# Fitting a helical minibinder to a cupin's strands and loops

A surface made of strands and loops poses a mixed chemical problem. It offers nonpolar side chains to bury, but among them lie charges and backbone groups that give up water when covered and need new partners. Our target, a cupin domain-containing protein from Flavobacteriaceae, presents such a site.

Target sequence: MKNFFHTIPFLVFCIISCTTVSAQQDQMDKNMPIIKVVSAIDIAEKVDGKLMRSSTLDVTYGPGGGAVPHRHPGAVYGYVLEGALEFKVEGKPLQTLRAGDAFYEPTMILHEIGRNLSDTSKVRFIAVIVHPRDAKQLVIPENTDKTED

The starting binder is a helical miniprotein of 94 residues.

Starting sequence: MSLEELFRRKLRKFKNEERAESFVKNFVRAMKVLLNISEEEEKEIYELAKRVYEEVREEIGEDEEEDEDEDLLNMINIFDMVKAINLWRYRRRR

Predicted structure:
């Protein structure tokens, strides 16, 4: 019995594991959203005594793409430009939204599901966020603090 | 992942400096809007991105690059960006 056999099984496991992780990471990057900032406009009037900004985003999810559960520190007014979006905020039923459909997220509501319905084509939508100018983050992931280091 | 590692993964995919610079400008504009980064943070992030691009270009060379579609190259994972910026901000304050 030689050490030669013990080496071979180890090499096979390492190769398979490394290849799988790399392929999954590439898939995730490809399917993640494209975000373009269209505008960020300071609103001249105060709302509820606060200085506000309207930030307009052009968002595209690739095939099979979507967002993790998250919140926004301001109301979101959305409009689907193309494709189909699965959309759910807490307390409301799941919706399928298509080009021409609008959606609404009250300030700090949990956006539970935001997902491209298609595995073969993209979905694109406009999101307008009306938020305090001093907001620290416009996208607040629900589970950010639970990630192991 | 760290901001430096995020930049290494994204910037190695750009064949020329002008396209890489365009990506970084779009990334920083998104961070300004989404994460309220300061002017000093913006400058530091540009300096980091420039350094990383120079390093990855030296590592890769000319012949091993493959052009990808511009939309794919400009994809930004918002949630990775949030994690990377928050970690980078934490480390800066120390």
């Amino acid at each position: 019995m030689k050490n030669f056999f013990h080496t071979i099984p180890f090499l096979v496991f390492c190769i398979i594991s490394c290849t799988t992780v790399s392929a999954q990471q590439d898939q995730m990057d490809k399917n993640m959203p494209i975000i373009k900032v269209v505008s960020a406009i300071d609103i001249a009037e105060k709302v509820d005594g606060k200085l506000m900004r309207s930030s307009t985003l052009d968002v595209t999810y690739g095939p099979g793409g979507g967002a993790v559960p998250h919140r926004h520190p301001g109301a979101v007014y959305g409009y689907v430009l193309e494709g189909a979006l699965e959309f759910k905020v807490e307390g409301k039923p799941l919706q399928t939204l298509r080009a021409g459909d609008a959606f609404y997220e009250p300030t700090m509501i949990l956006h539970e599901i935001g997902r491209n319905l298609s595995d073969t084509s993209k979905v694109r939508f406009i999101a307008v966020i009306v938020h305090p100018r001093d907001a620290k983050q416009l996208v607040i992931p629900e589970n950010t603090d639970k990630t192991e280091d | 992942m760290s901001l430096e590692e995020l930049f290494r993964r994204k910037l190695r995919k750009f064949k020329n400096e002008e396209r890489a610079e365009s990506f970084v400008k779009n990334f920083v504009r998104a961070m300004k809007v989404l994460l309220n980064i300061s002017e000093e943070e913006e400058k530091e992030i540009y300096e980091l991105a420039k350094r990383v691009y120079e390093e990855v270009r030296e590592e890769i060379g000319e012949d091993e690059e493959e052009d990808e579609d511009e939309d794919l190259l400009n994809m930004i994972n918002i949630f990775d960006m949030v994690k990377a910026i928050n970690l980078w901000r934490y480390r800066r304050r120390r």

All structures and effects here come from computation, and none from experiment. Each round changes the best design so far, called the reference, and is judged against it. The positions being changed always belong to the binder.

## Round 1: N77M

N77, in the loop before helix 5, rests against target M32. Changing it to methionine is expected to reduce affinity sharply. The variant has no reliable placement on the target, so the contacts cannot explain why a nonpolar side chain fares badly beside a nonpolar neighbor. The starting design remains the reference.

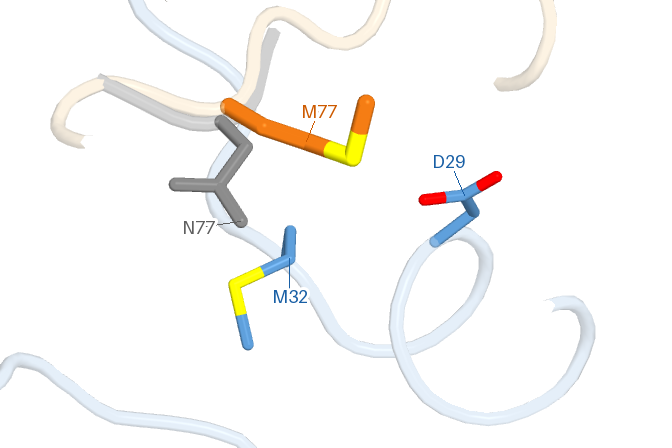
N77M overlaid on the earlier pose near target D29 and M32, with the old side chain gray, the new one orange and target residues blue. In every panel, a dashed line is a polar contact in that particular model; the description keeps to bonds found in a majority of the models.

## Round 2: D80E

In helix 5, D80 lies close to target D29, which is also negative. Lengthening it to glutamate is expected to leave affinity about the same. E80 makes no lasting target contact, and the binder shifts: its D71 and K83 form salt bridges with target K122 and E148, and its M75 meets target M32. Easing a repulsion and adding ion pairs evidently need not bring a net gain. D80 stays.

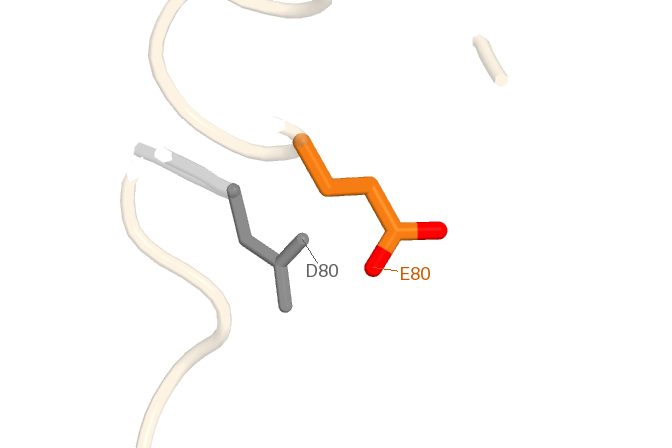
D80E, with no target residue close enough to be drawn.

## Round 3: L34S

Binder L34, in helix 2, lies against target L138, and their backbones share a hydrogen bond. With serine here, a large reduction in affinity is expected. No dependable complex emerges. Serine retains the backbone groups, so the likely problem is the missing leucine side chain, which may hold them in position. The change is dropped.

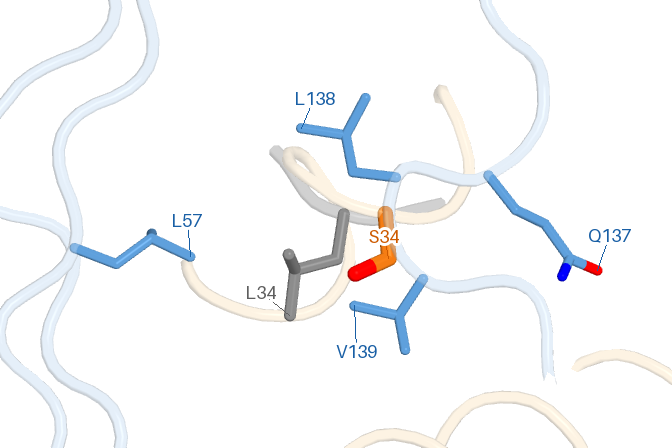
L34S overlaid on the earlier pose near target L57, Q137, L138 and V139.

## Round 4: M75Q and I78L

Loop residue M75 touches target K30 and I34, while I78 in helix 5 sits on target I35 and V139. Together, the changes are expected to enhance affinity, and this design becomes the reference.

Q75 keeps the contact with I34. L78 keeps both of its partners and adds target P33, through packing and a backbone hydrogen bond. Elsewhere, binder L34 and I76 reach target I35, and binder N36 meets target K136. Leucine branches farther from the backbone than isoleucine and may let this segment settle closer, but neither change can be credited alone.

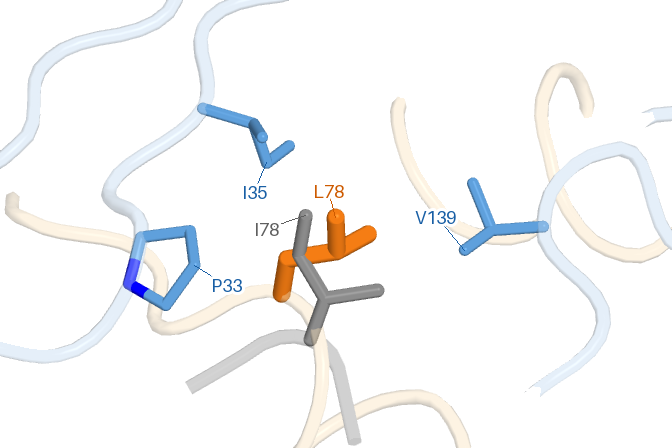
I78L with target P33, I35 and V139.

## Round 5: Q75I and L78M

Q75 contacts target I34, and L78 covers target P33, I35 and V139. Substituting isoleucine and methionine is expected to reduce affinity greatly. The binder's position becomes uncertain. Branching at 75 might constrain the loop, or flexible methionine might fit less snugly than leucine; the pair does not separate these possibilities. Q75 and L78 are retained.

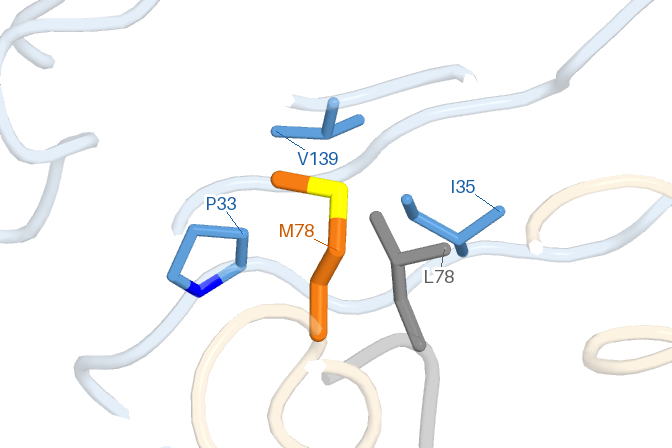
L78M with target P33, I35 and V139.

## Round 6: V33A and L72F

V33 in helix 2 leans on target V37 and A40, whereas L72 in helix 4 has no consistent target partner. Expected affinity falls steeply with this pair, which is discarded. No convincing binding arrangement remains. Alanine could leave a gap against the target, and phenylalanine could crowd the binder's own fold. Either or both may be responsible.

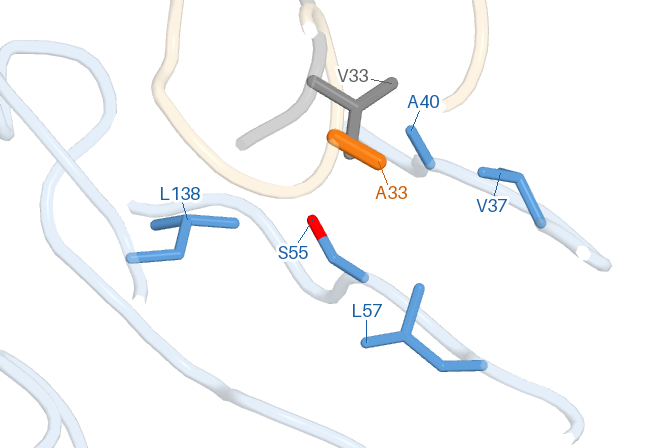
V33A with target V37, A40, S55, L57 and L138.

## Round 7: N86Y

N86 in helix 5 forms a hydrogen bond with target Q137. Tyrosine is expected to reduce affinity by a wide margin, and the variant cannot be placed with confidence. Its hydroxyl can hydrogen bond too, but sits at the end of a long, rigid ring, probably unable to stand in for the compact amide. N86 stays.

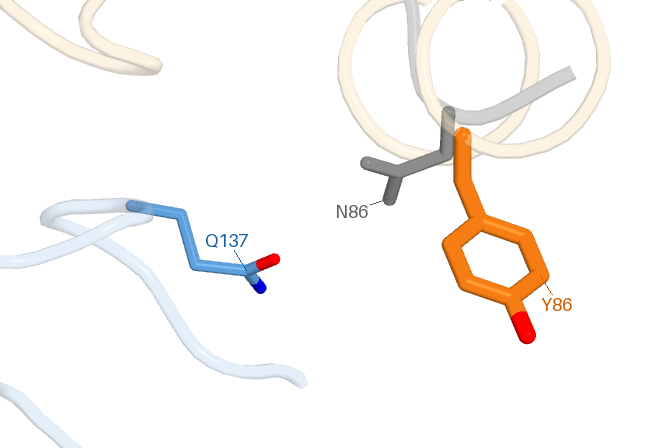
N86Y beside target Q137.

## Round 8: F79E

F79 in helix 5 nestles among target M32, P33, A67, V68, V139 and P141. A major reduction in affinity is expected from glutamate, and the change is rejected. There is no trustworthy pose to inspect. The likely cost is twofold: a broad aromatic surface disappears, and a charge that prefers water enters nonpolar surroundings.

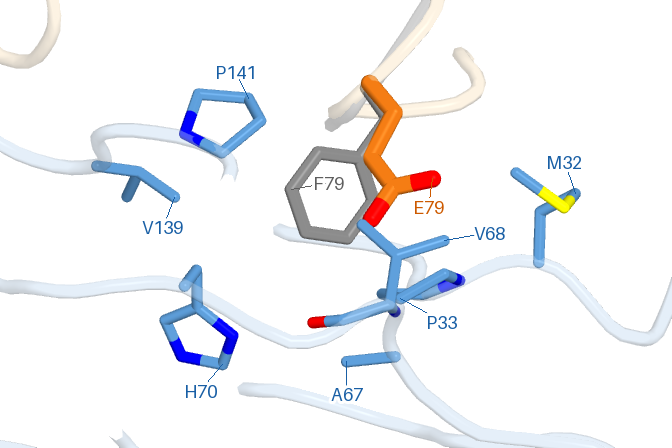
F79E overlaid on the earlier pose near target M32, P33, A67, V68, H70, V139 and P141.

## Round 9: R29P

R29 in helix 2 lies along target V37 and hydrogen bonds to the backbone of V37 and V38. Proline is expected to reduce affinity substantially, so R29 is kept.

P29 only grazes V37, and the binder moves. Its K10 pairs with target D29, and its F27 and A30 reach target M32 and I35, but its V33 leaves target A40 and its L34 leaves target I35 and L57. Proline cannot donate arginine's hydrogen bonds and tends to distort helices, either of which could account for the result.

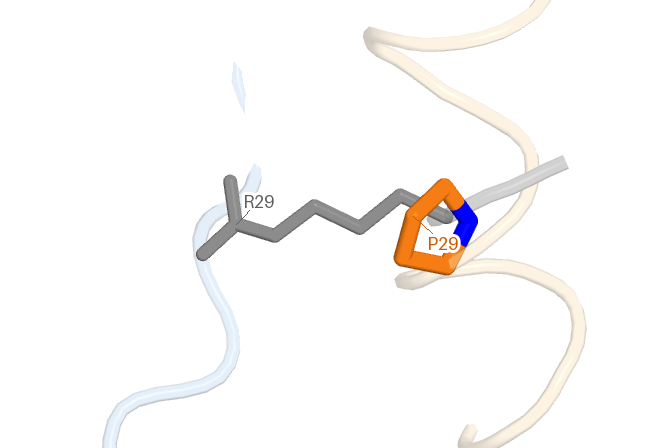
R29P with the old binder overlaid on the new pose and no target residue near enough to draw.

## Round 10: Q75Y

Q75 touches target I34 from the binder's loop. Placing tyrosine here is expected to reduce affinity markedly, and the reference stands.

The ring actually reaches more of the target, touching K30, I34, T60 and G62. Meanwhile, binder I76 switches its backbone hydrogen bond from target I35 to P33, and binder V33 and L34 lose target A40 and I35, respectively. The contacts do not establish a cause, though accommodating the ring may strain the loop. A wider footprint does not guarantee a better fit.

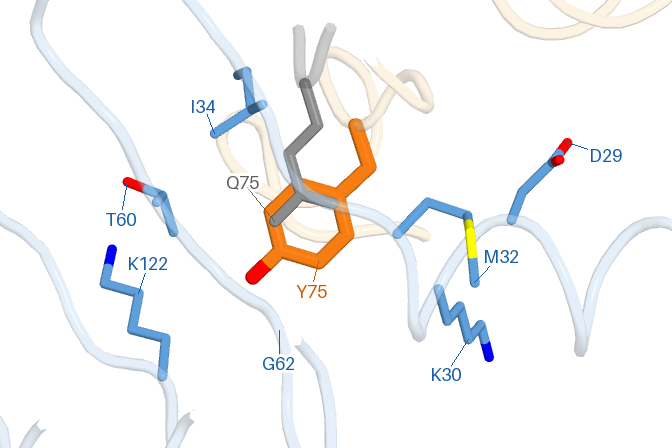
Q75Y with the old binder overlaid on the new pose, near target K30, I34, T60 and G62.

## Round 11: L34R

In the reference, binder L34 fits against target I35, L57 and L138, with a backbone hydrogen bond to L138. Arginine brings a steep expected reduction in affinity and is not adopted. The complex is left poorly defined. Since small, polar serine and long, charged arginine both fare badly, this patch probably needs a nonpolar side chain of about leucine's size.

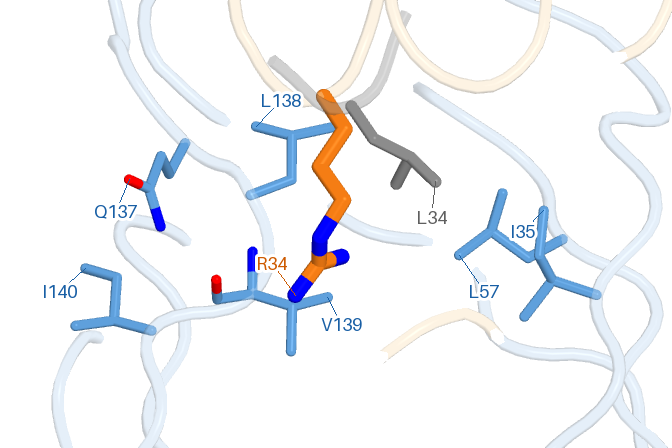
L34R overlaid on the earlier pose near target I35, L57, L138 and V139.

## Round 12: N77E

N77 now contacts both M32 and I34 of the target. Glutamate is expected to reduce affinity, though less severely than the preceding change. The binder shifts, and E77 keeps I34 but loses M32. A carboxylate is plausibly a poor match for these nonpolar neighbors. The reference is unchanged.

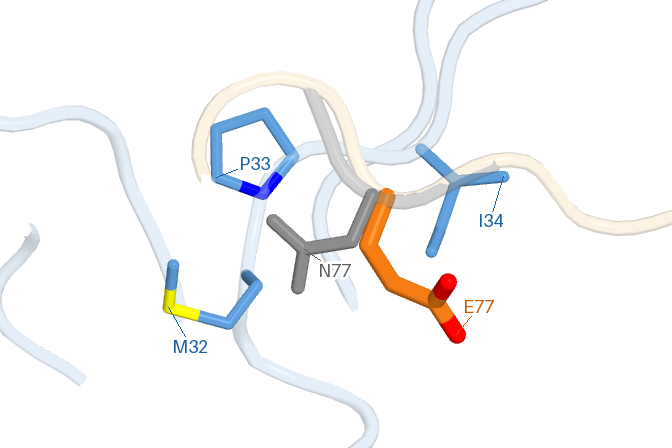
N77E with target M32, P33 and I34.

## Round 13: I76E

Loop residue I76 meets target I35 through both packing and a backbone hydrogen bond. For glutamate, the expectation is greatly reduced affinity, with no well-defined docking. A nonpolar side chain may shelter the backbone pairing from water, whereas a charged one would draw water toward it. I76 is retained.

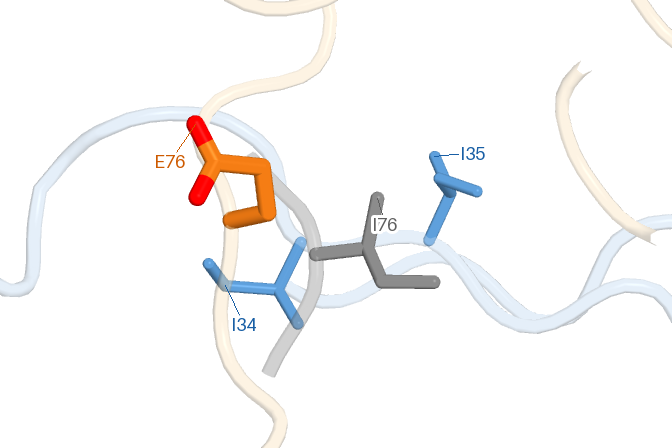
I76E overlaid on the earlier pose near target I34 and I35.

## Round 14: R29V and Q75W

R29 touches target V37 and hydrogen bonds to the backbone of V37 and V38; Q75 touches target I34. The combination is expected to reduce affinity considerably and is set aside.

V29 still contacts V37 but lacks the hydrogen bonds, and W75 touches K30 and I34. Binder V33, I76 and V82 lose their packing with target A40, I35 and P141, respectively. The result is consistent with rounds 9 and 10, but cannot be assigned to either change.

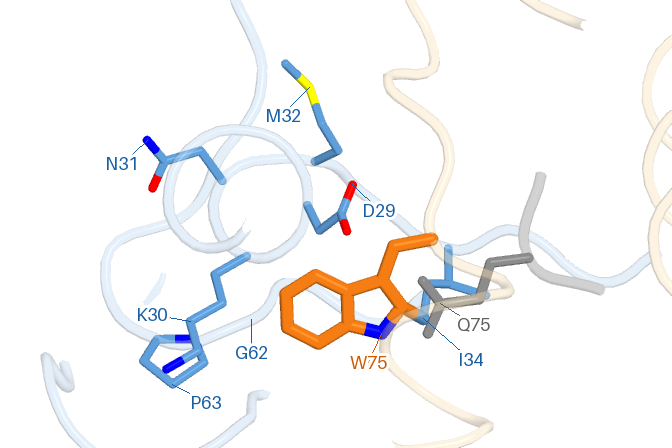
Q75W with target D29, K30, M32, I34 and G62.

## Round 15: L34R and L78S

Binder L34 covers target I35, L57 and L138, and L78 covers target P33, I35 and V139. Replacing both is expected to reduce affinity drastically, and both leucines stay. No credible pose is found. Nonpolar cover is probably lost on two sides of I35, but L34R was already very damaging alone, so we learn little about serine at 78.

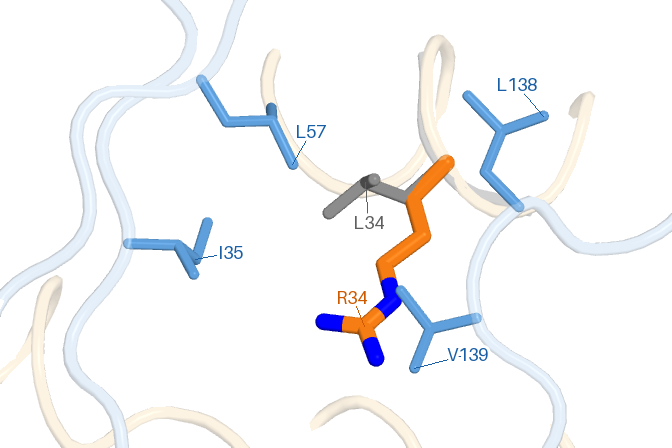
L34R overlaid on the earlier pose near target I35, L57, L138 and V139.

## Round 16: N77M

The change from round 1 returns, now with Q75 and L78 as neighbors and with N77 touching target M32 and I34. This time it is expected to enhance affinity, giving a new reference.

M77 rests on M32. Binder D71 and N74 take up contact with target I34, and binder N36 hydrogen bonds to the backbone of target R133. In exchange, binder R29 loses its hydrogen bond to target V38, and binder V33 and L34 lose target A40 and I35. Only positions 75 and 78 distinguish this variant from that of round 1, so those changes presumably arrange the loop to accommodate methionine.

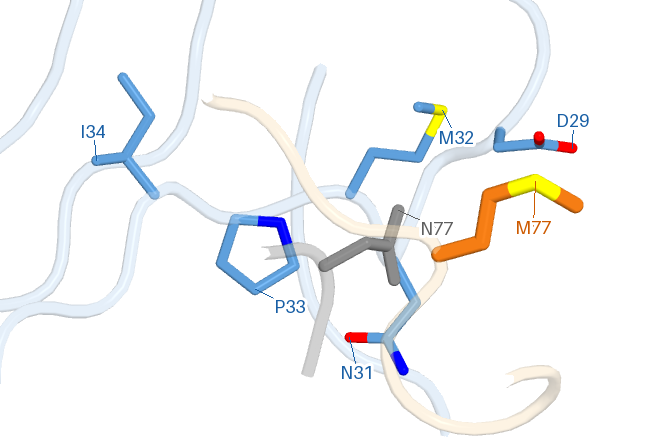
N77M with target D29, N31, M32, P33 and I34.

## Round 17: V82M

V82 in helix 5 only brushes target Q137. Enhanced affinity is expected with methionine, which is carried into the reference. M82 packs properly against Q137. The longer side chain probably spans a gap that valine leaves open; even a polar residue such as glutamine has methylene groups to pack against.

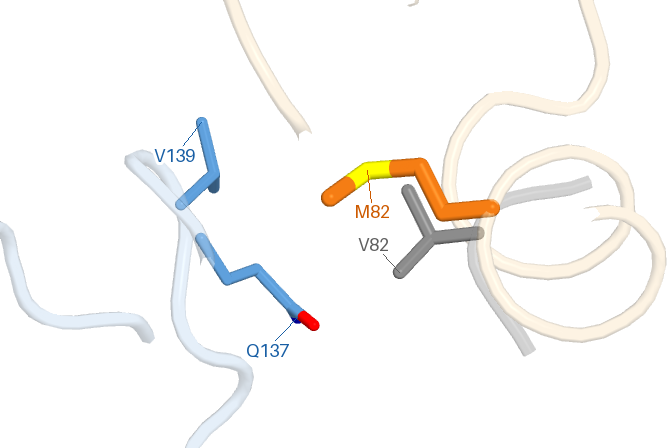
V82M with target Q137 and V139.

## Round 18: I76T

In the current reference, I76 lies on target P33 and shares a backbone hydrogen bond with it. Threonine is expected to reduce affinity strongly, so I76 stays. T76 makes only glancing contact with target M32 and P33, and binder Q75 loses M32. Threonine preserves isoleucine's branching but is smaller and polar. Taken with I76E, this suggests that nonpolar bulk helps seat the loop.

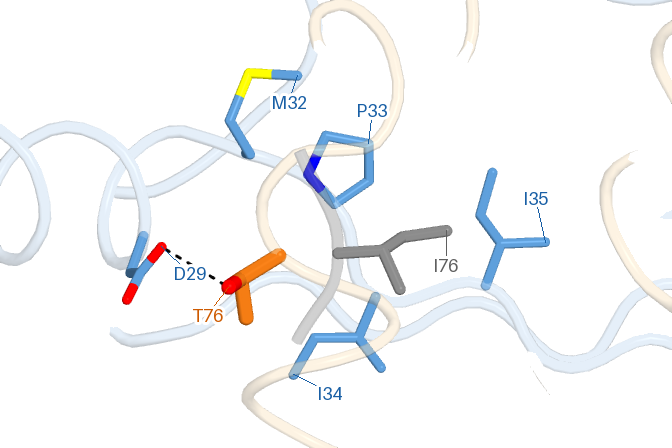
I76T with target D29, M32, P33, I34 and I35.

## What this target wants from a binder

The best design is that of round 17, carrying M75Q, N77M, I78L and V82M. Its modelled interface is confident, and its expected affinity is far higher than that of the start.

Final sequence: MSLEELFRRKLRKFKNEERAESFVKNFVRAMKVLLNISEEEEKEIYELAKRVYEEVREEIGEDEEEDEDEDLLNQIMLFDMMKAINLWRYRRRR

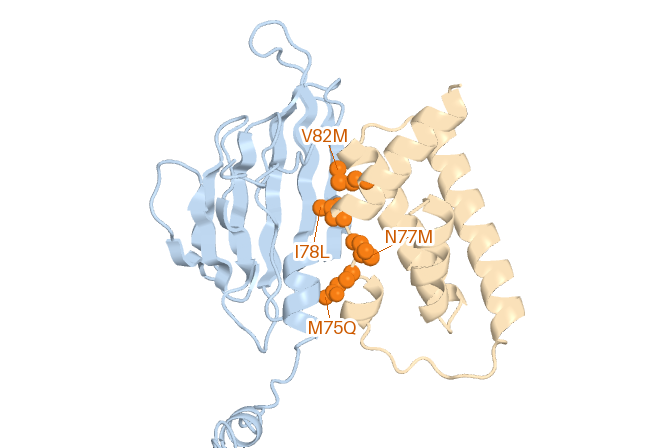
The final complex, with the target pale blue, the binder pale orange and side chains that differ from the start as orange spheres.

The predictions favor a nonpolar run from binder position 76 to 79: isoleucine on target P33, methionine on M32, leucine on P33 and I35, and phenylalanine against V68, V139 and P141. Backbone hydrogen bonds from positions 76 and 78 to target P33 and N31 accompany this packing. Methionine at 77 is favored only in the setting of Q75 and L78, which were introduced together.

The other side of the predicted interface centers on target Q137 and L138. It favors leucine at binder position 34, paired with the backbone of L138, methionine at 82 to reach Q137, and asparagine at 86 to hydrogen bond with it. Binder R29 and V33 rest on target V37 and are best retained, although the final R29 no longer makes its original hydrogen bonds and V33 was never changed alone.

The predictions argue against polar or charged side chains at 34 and 76, glutamate at 77 or 79, tyrosine at 75 or 86, and proline at 29. Overall, they favor nonpolar side chains sized to their patches, with each change judged in the company of its neighbors.